Q: How does a small helical protein grip a site where oily side chains lie among charged ones? That is the problem posed by this acyl carrier protein from Planctomycetota.

The target sequence is: MPSRDEIFEKVKSALVDALGVDEEDVAPAATMVGDLGAESIDFLDIVFRLEKAFGIKISRGELFPEDVLSSTEFVTNGKVNAAGIAALKARMPFADLAKFEANPGVQNFANTLTVEDMVRYVQSKLAT

The starting minibinder, 73 residues long, is: QSLPELHRKLKRNYWELPEERKGEFLKLVREYKRGLPNARGNPEEALAVFERFLTKFDQFMAQVEREEREARQ

Here is the predicted structure of the unmutated complex.
Amino acid sequence: MPSRDEIFEKVKSALVDALGVDEEDVAPAATMVGDLGAESIDFLDIVFRLEKAFGIKISRGELFPEDVLSSTEFVTNGKVNAAGIAALKARMPFADLAKFEANPGVQNFANTLTVEDMVRYVQSKLAT
Amino acid sequence: QSLPELHRKLKRNYWELPEERKGEFLKLVREYKRGLPNARGNPEEALAVFERFLTKFDQFMAQVEREEREARQ
């Protein structure tokens, strides 16, 4: 099991390569979309690089839950409803959703995922 | 058709690709994304970037499908 610091450095390298950002900008608290400029399509490149770096398999929707965020069942008037929150929590136990729950506009999900969440995701995949 | 529809198609196709082809697919997507800022604010250039990408994408997918068909023989 690699250390958290080893995981963080590989995650940082993957993000630099996928997003073209500076290493100095990839801090644990940096948000993937708001701070690092990731778009939904960029998550494919991130998935690919994380799979190769760690020898893990990432299923569709695990790292970015587009199916929940685009669903009329889970989104009401531009906000993720209670069923959607439950779905996100079940799908993404690695993510800290507390801030998002307080203001669950769909656009605010983009500022919810952090580099630290990516590290926690990788940790969870390696533990299984 | 629309850009959101294209992005949904790209995301769907990625997950269906043979593992060994995903890297090449992402290279095409990356080239397309890098062309978009140069075309921002110019609909004709944006359309040209879009259409050039679609041509390369269709050629790539046809090659993958052909190779998979041939490998089954």

A: It has to cover nonpolar surface while accommodating the charges around it. One target helix presents Ile41, Leu44, Val47 and Phe48 amid Asp42, Asp45, Arg49 and Glu51, beside a loop spanning Lys57 to Arg60. All structures and outcomes here are model predictions, plausible but untested.

Q: The starting design is the baseline, and every mutation is in the binder. What about Leu10→Ile + Tyr14→Thr? These first-helix residues lie against the target's Ile41 and Leu44, respectively.

A: The pair is computed to be unfavorable, and no reliable bound arrangement emerges. Both replacements branch at the beta carbon, which helices tolerate less well, and threonine covers little surface. Either could be responsible.

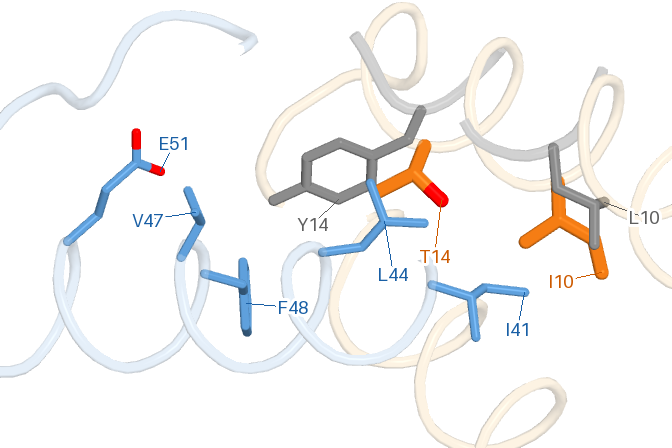
Leu10→Ile + Tyr14→Thr near the target's Ile41, Leu44 and Phe48, with old side chains gray, new ones orange and target residues blue. These views use one predicted model apiece and draw its polar contacts as dashes; the text counts only contacts that most of the models share.

Q: And Lys11→Asn + Trp15→Tyr? Lys11 hydrogen-bonds to the target's Ser40, touches Ile41 and Leu44, and forms a salt bridge with Glu66. Trp15 spans the target's Leu44, Val47, Ile58, Ser59 and Arg60.

A: This candidate is computed to be neutral, so the baseline stays. Asn11 still meets the target's Leu44 and Glu66, while Tyr15 keeps Leu44, Ser59 and Arg60. A smaller aromatic ring may do much of tryptophan's job, though the two mutations could offset each other.

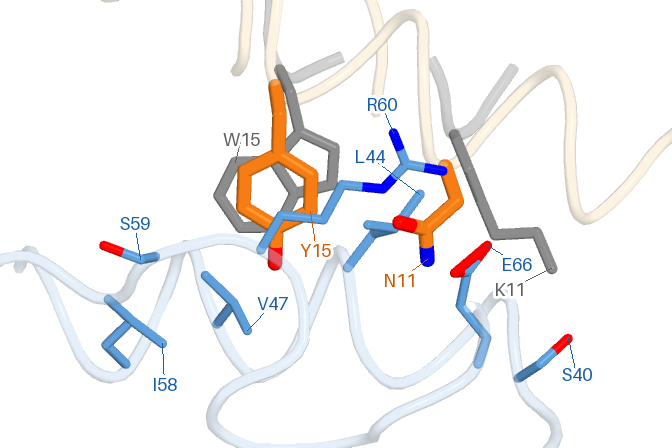
Lys11→Asn + Trp15→Tyr beside the target's Leu44, Arg60 and Glu66.

Q: What does Tyr14→Ile do alone, where the ring rests on the target's Leu44?

A: It is computed to be strongly unfavorable, leaving the binder's placement uncertain. Being hydrophobic is apparently not enough here, and the ring's breadth or reach may matter.

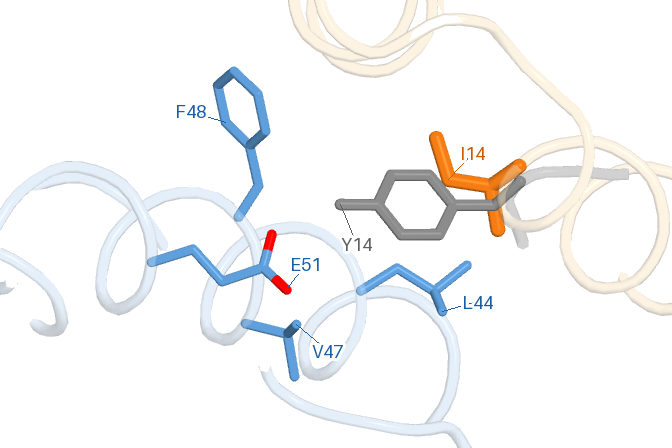
Tyr14→Ile near the target's Leu44, Val47 and Phe48.

Q: Consider Lys11→Ile + Val29→Leu. Lys11 has its polar links to the target's Ser40 and Glu66, while Val29, on the second helix, just grazes the target's Ile41.

A: Together they are computed to be favorable, and both enter the baseline. Ile11 fits against the target's Ser40, Leu44 and Glu66, and Leu29 reaches Ile41, which the binder's Leu10 lets go. Better nonpolar coverage may outweigh the lost polar bonds, but neither mutation can take sole credit.

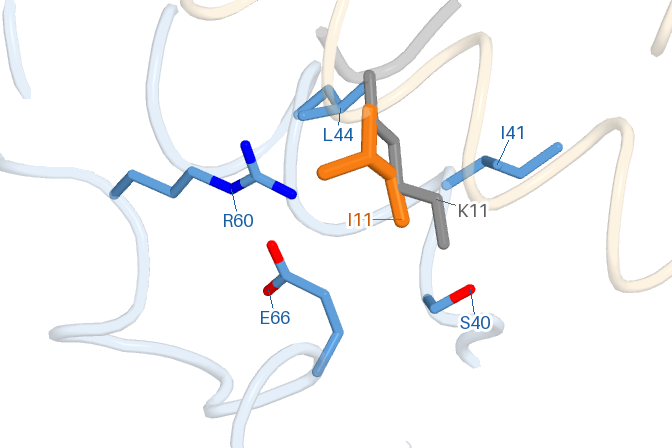
Lys11→Ile among the target's Ser40, Leu44 and Glu66.

Q: What about Glu68→Met, at a third-helix position with no lasting target contact?

A: Its effect is computed to be negligible, and it is not kept. Methionine also stays clear of the target, probably too far away to matter.

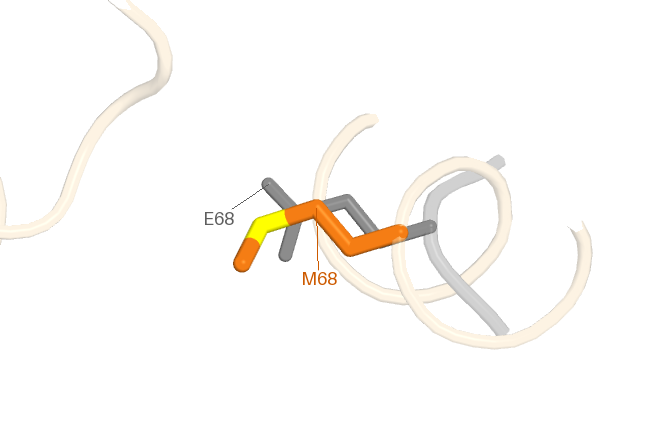
Glu68→Met, with no target residue near enough to show.

Q: Leu26, on the second helix, lies against the target's Leu44, Asp45 and Phe48. How does Leu26→Asp fare?

A: That is computed to be highly unfavorable. Asp26 keeps the target's Phe48, loses Leu44 and puts a negative charge close to Asp45. Repulsion and poorer hydrophobic packing are the likely costs.

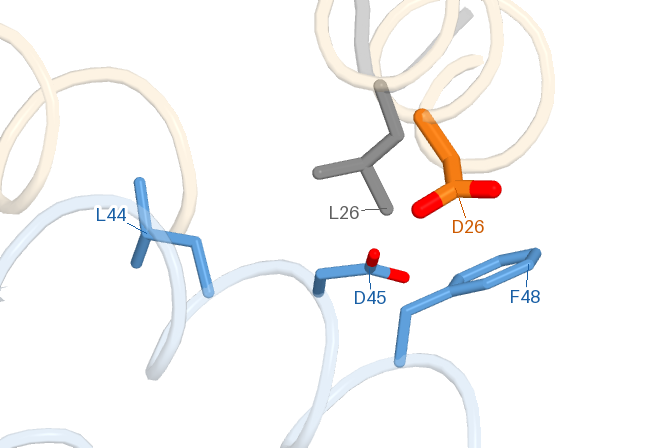
Leu26→Asp facing the target's Leu44, Asp45 and Phe48.

Q: And Ile11→Met + Leu26→Trp? Ile11 touches the target's Ser40, Leu44 and Glu66, and Leu26 has the same three partners as before.

A: The combination is computed to be very unfavorable. Met11 loses the target's Ser40, and Trp26 hydrogen-bonds to Asp45 but leaves Leu44. The binder's Arg30 also loses its salt bridge to Asp45, and its Lys22 comes off Phe48. The bulky indole may displace its neighbors, though methionine could contribute.

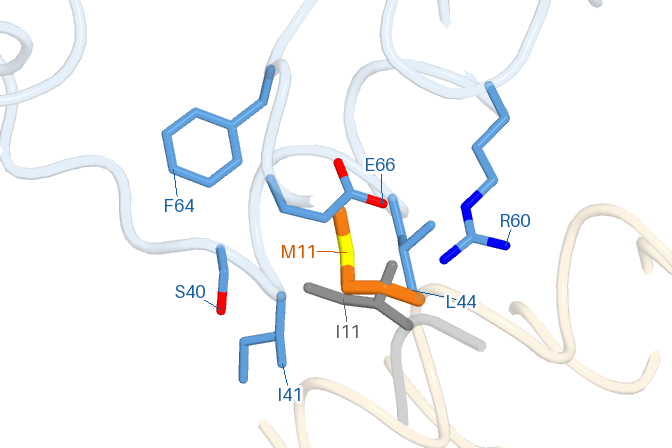
Ile11→Met near the target's Ser40, Leu44 and Glu66.

Q: What happens with Trp15→Met, where the indole stretches from the target's Leu44 and Val47 to its loop?

A: By a wide margin, it is computed to be unfavorable. Met15 holds no steady contact, and the salt bridge from the binder's Glu19 to the target's Lys57 disappears. A slim, flexible chain seems unable to replace a flat ring.

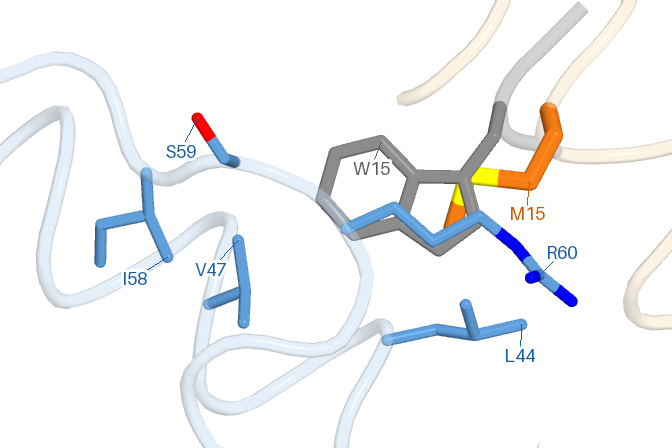
Trp15→Met beside the target's Leu44, Val47 and Ile58 to Arg60.

Q: The binder's Arg40 sits in a loop, without steady target contact. What of Arg40→Pro?

A: It is computed to be favorable and joins the baseline. Pro40 makes no contact either, but the binder's Arg8 now meets the target's Ser70, Ile11 meets Ile41, and Leu29 meets Leu44. Proline restricts the backbone, so it may help position the helices.

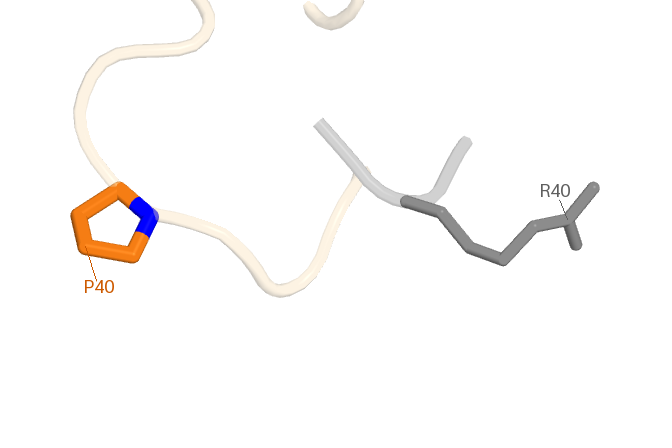
Arg40→Pro, with the old binder overlaid on the new pose and no target residue within drawing range.

Q: Tyr32, on the second helix, leans on the target's Ile41. What does Tyr32→Phe change?

A: Removing the hydroxyl is computed to be unfavorable. Phe32 has no stable target contact, and the three contacts that arrived with Pro40 vanish. The hydroxyl may help seat the ring, although no hydrogen bond to the target explains this.

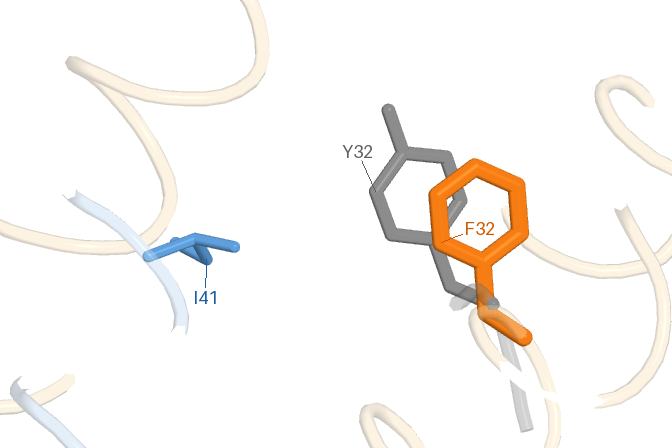
Tyr32→Phe next to the target's Ile41.

Q: Take Arg8→Leu + Leu26→Phe. Arg8, on the first helix, touches the target's Ser70, and Leu26 covers Leu44, Asp45 and Phe48.

A: This candidate is computed to be markedly unfavorable. Leu8 shifts to the target's Glu66. Phe26 retains all three partners, yet the binder's Tyr32 and Lys33 leave Ile41. Extra bulk at 26 may shift the second helix, but the mutation at 8 clouds that inference.

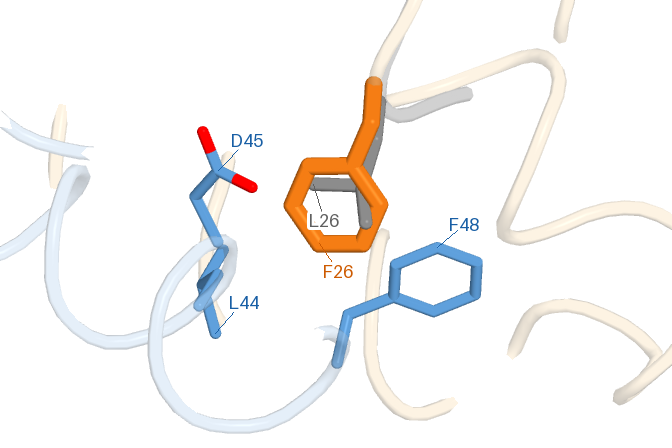
Leu26→Phe against the target's Leu44, Asp45 and Phe48.

Q: How about Arg12→Ile + Tyr14→Leu? Arg12 only brushes the target's Arg60, and Tyr14 rests on Leu44.

A: The result is computed to be strongly unfavorable, with no dependable binding pose. It fits a need for the ring at 14, though Ile12 may share the blame.

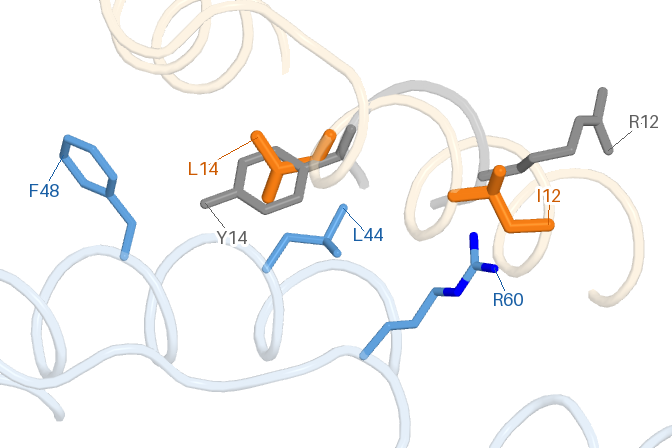
Arg12→Ile + Tyr14→Leu near the target's Leu44, Phe48 and Arg60.

Q: What about Glu19→Tyr + Tyr32→His? Glu19, on the second helix, pairs with the target's Lys57 but lies near the like-charged Glu51. Tyr32 contacts Ile41.

A: These are computed to be highly unfavorable together. Tyr19 merely skims the target's Phe48, Glu51 and Lys52, and His32 loses Ile41. Any relief from repulsion is probably outweighed by the lost salt bridge, the lost packing, or both.

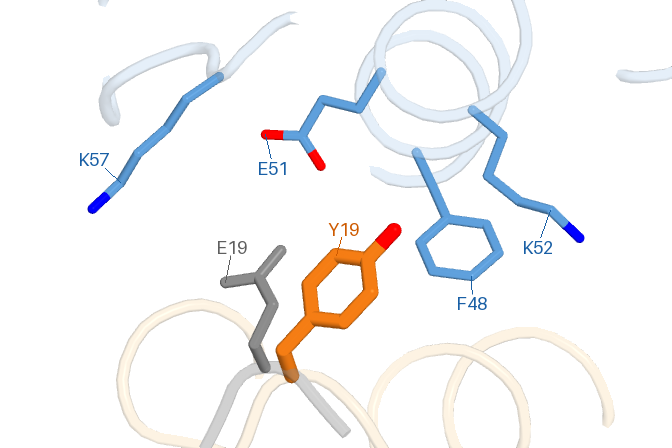
Glu19→Tyr near the target's Phe48, Glu51, Lys52 and Lys57.

Q: And Asn13→Tyr + Leu47→Gln, on the binder's first and third helices? Neither old residue steadily touches the target.

A: The pair is computed to be favorable, and both are carried forward. Neither new residue engages the target, and the binder's Ile11 loses Ile41, so the contacts do not explain the gain. An effect on the binder's own fold is possible.

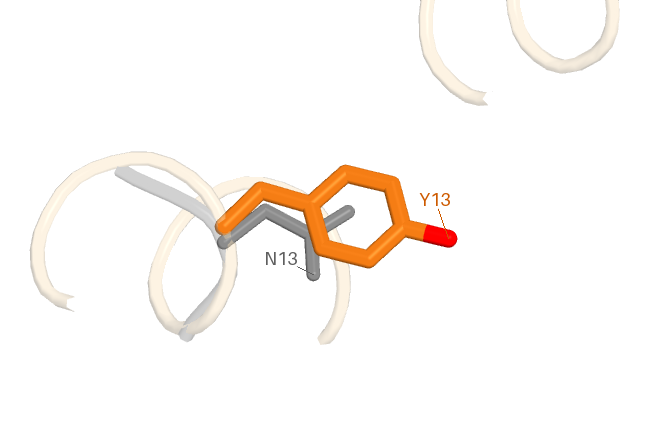
Asn13→Tyr, with no target residue close enough to draw.

Q: Leu29 now touches the target's Leu44, and Tyr32 its Ile41. How does Leu29→Tyr + Tyr32→Gln do?

A: It is computed to be very unfavorable. Tyr29 trades the target's Leu44 for Ile41 and a hydrogen bond to Asp42, while Gln32 makes no lasting contact. The binder's Lys33 also leaves Ile41, and its Trp15 leaves Ile58. The new bond apparently cannot repay the disturbed packing.

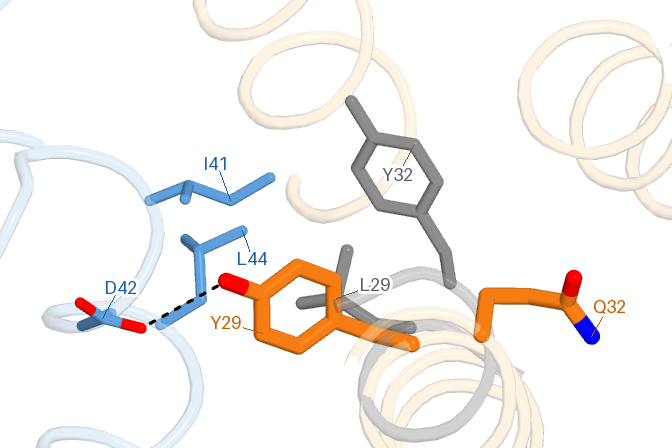
Leu29→Tyr + Tyr32→Gln around the target's Ile41, Asp42 and Leu44.

Q: What of Leu10→Met + Trp15→Leu? Leu10 now hardly reaches the target's Leu44, while Trp15 still bridges the target's helix and loop.

A: Again the change is computed to be strongly unfavorable. Neither replacement keeps a steady contact. Losing the ring is the likelier cause, since methionine alone at 15 has a similar effect.

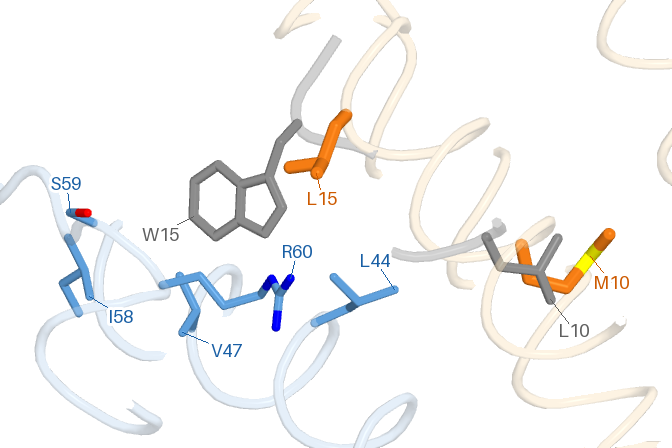
Leu10→Met + Trp15→Leu near the target's Leu44, Val47 and Ile58 to Arg60.

Q: And Ile11→Tyr, against the target's Ser40, Leu44 and Glu66?

A: That is computed to be unfavorable, although Tyr11 keeps all three partners and adds a hydrogen bond to Glu66. The contacts offer no clear reason, but a compact side chain may fit more comfortably.

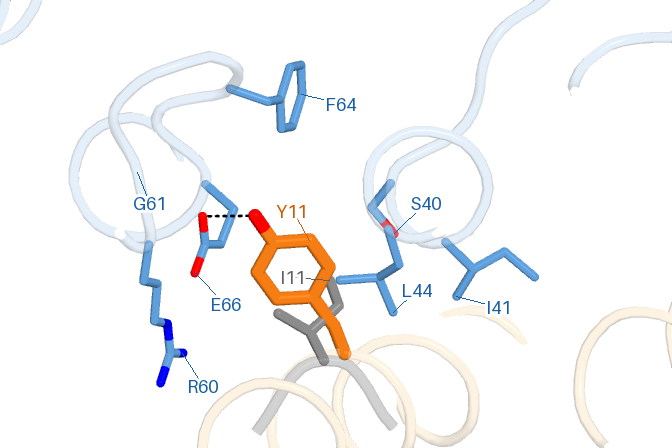
Ile11→Tyr among the target's Ser40, Leu44 and Glu66.

Q: What does Arg8→Lys do where arginine meets the target's Ser70?

A: The swap is computed to be roughly neutral and is not adopted. Lys8 keeps the charge but scarcely reaches Ser70, suggesting that this contact contributes little.

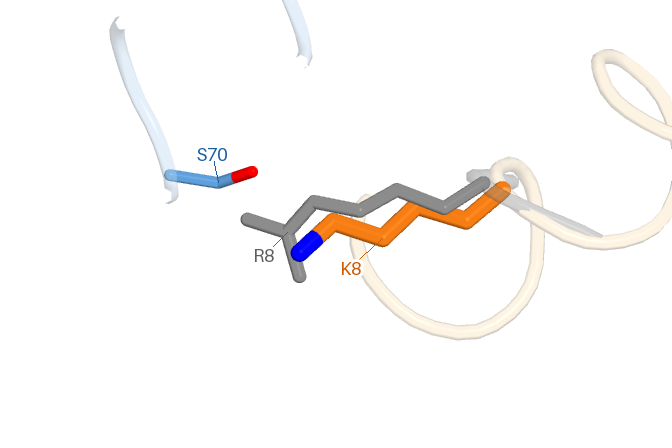
Arg8→Lys beside the target's Ser70.

Q: And Arg12→Asn, where arginine grazes the target's Arg60?

A: It is computed to be unfavorable. Asn12 gains a hydrogen bond to Arg60, while the binder's Arg8 loses the target's Ser70. Asparagine's weaker preference for helices may cost more than an exposed hydrogen bond returns.

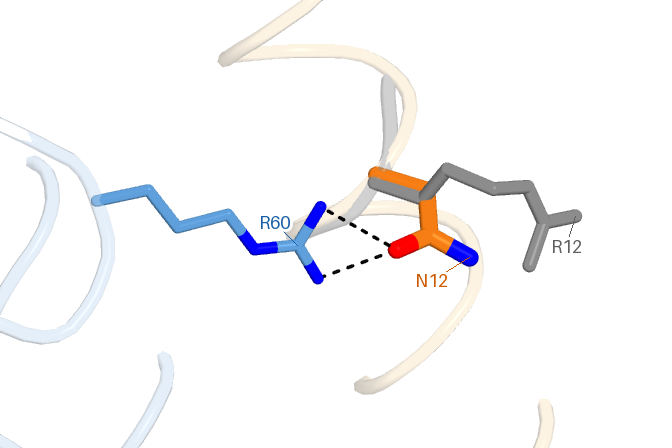
Arg12→Asn beside the target's Arg60.

Q: Which design comes out best overall?

A: The one carrying Lys11→Ile + Asn13→Tyr + Val29→Leu + Arg40→Pro + Leu47→Gln. It is computed to be far more favorable than the start, with a confidently predicted interface.

Its sequence is: QSLPELHRKLIRYYWELPEERKGEFLKLLREYKRGLPNAPGNPEEAQAVFERFLTKFDQFMAQVEREEREARQ

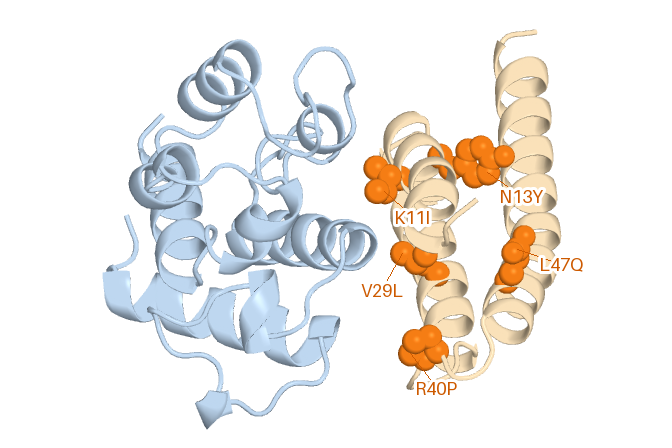
The final complex, with the target pale blue, the binder pale orange and side chains that differ from the start as orange spheres.

Q: What does this target want from a binder?

A: The predictions favor nonpolar cover centered on the target's Leu44. On the binder's first helix, that means a compact residue such as isoleucine at 11, tyrosine at 14, and an aromatic at 15 reaching the target's loop, with tryptophan covering the most. On the second, they favor leucine at 26 against the target's Leu44 and Phe48, leucine at 29, and tyrosine at 32 against Ile41. Around this core, the binder's Glu19, Arg30 and Lys33 pair with the target's Lys57, Asp45 and Asp42, respectively, though none is tested alone. Away from the interface, proline at binder position 40 helps, as does the Tyr13 and Gln47 pair.

The predictions argue against non-aromatic residues at 14 or 15, an acid at 26 beside the target's Asp45 and, less certainly, large rings at 26 or 29. They also warn against disturbing good packing for one new hydrogen bond.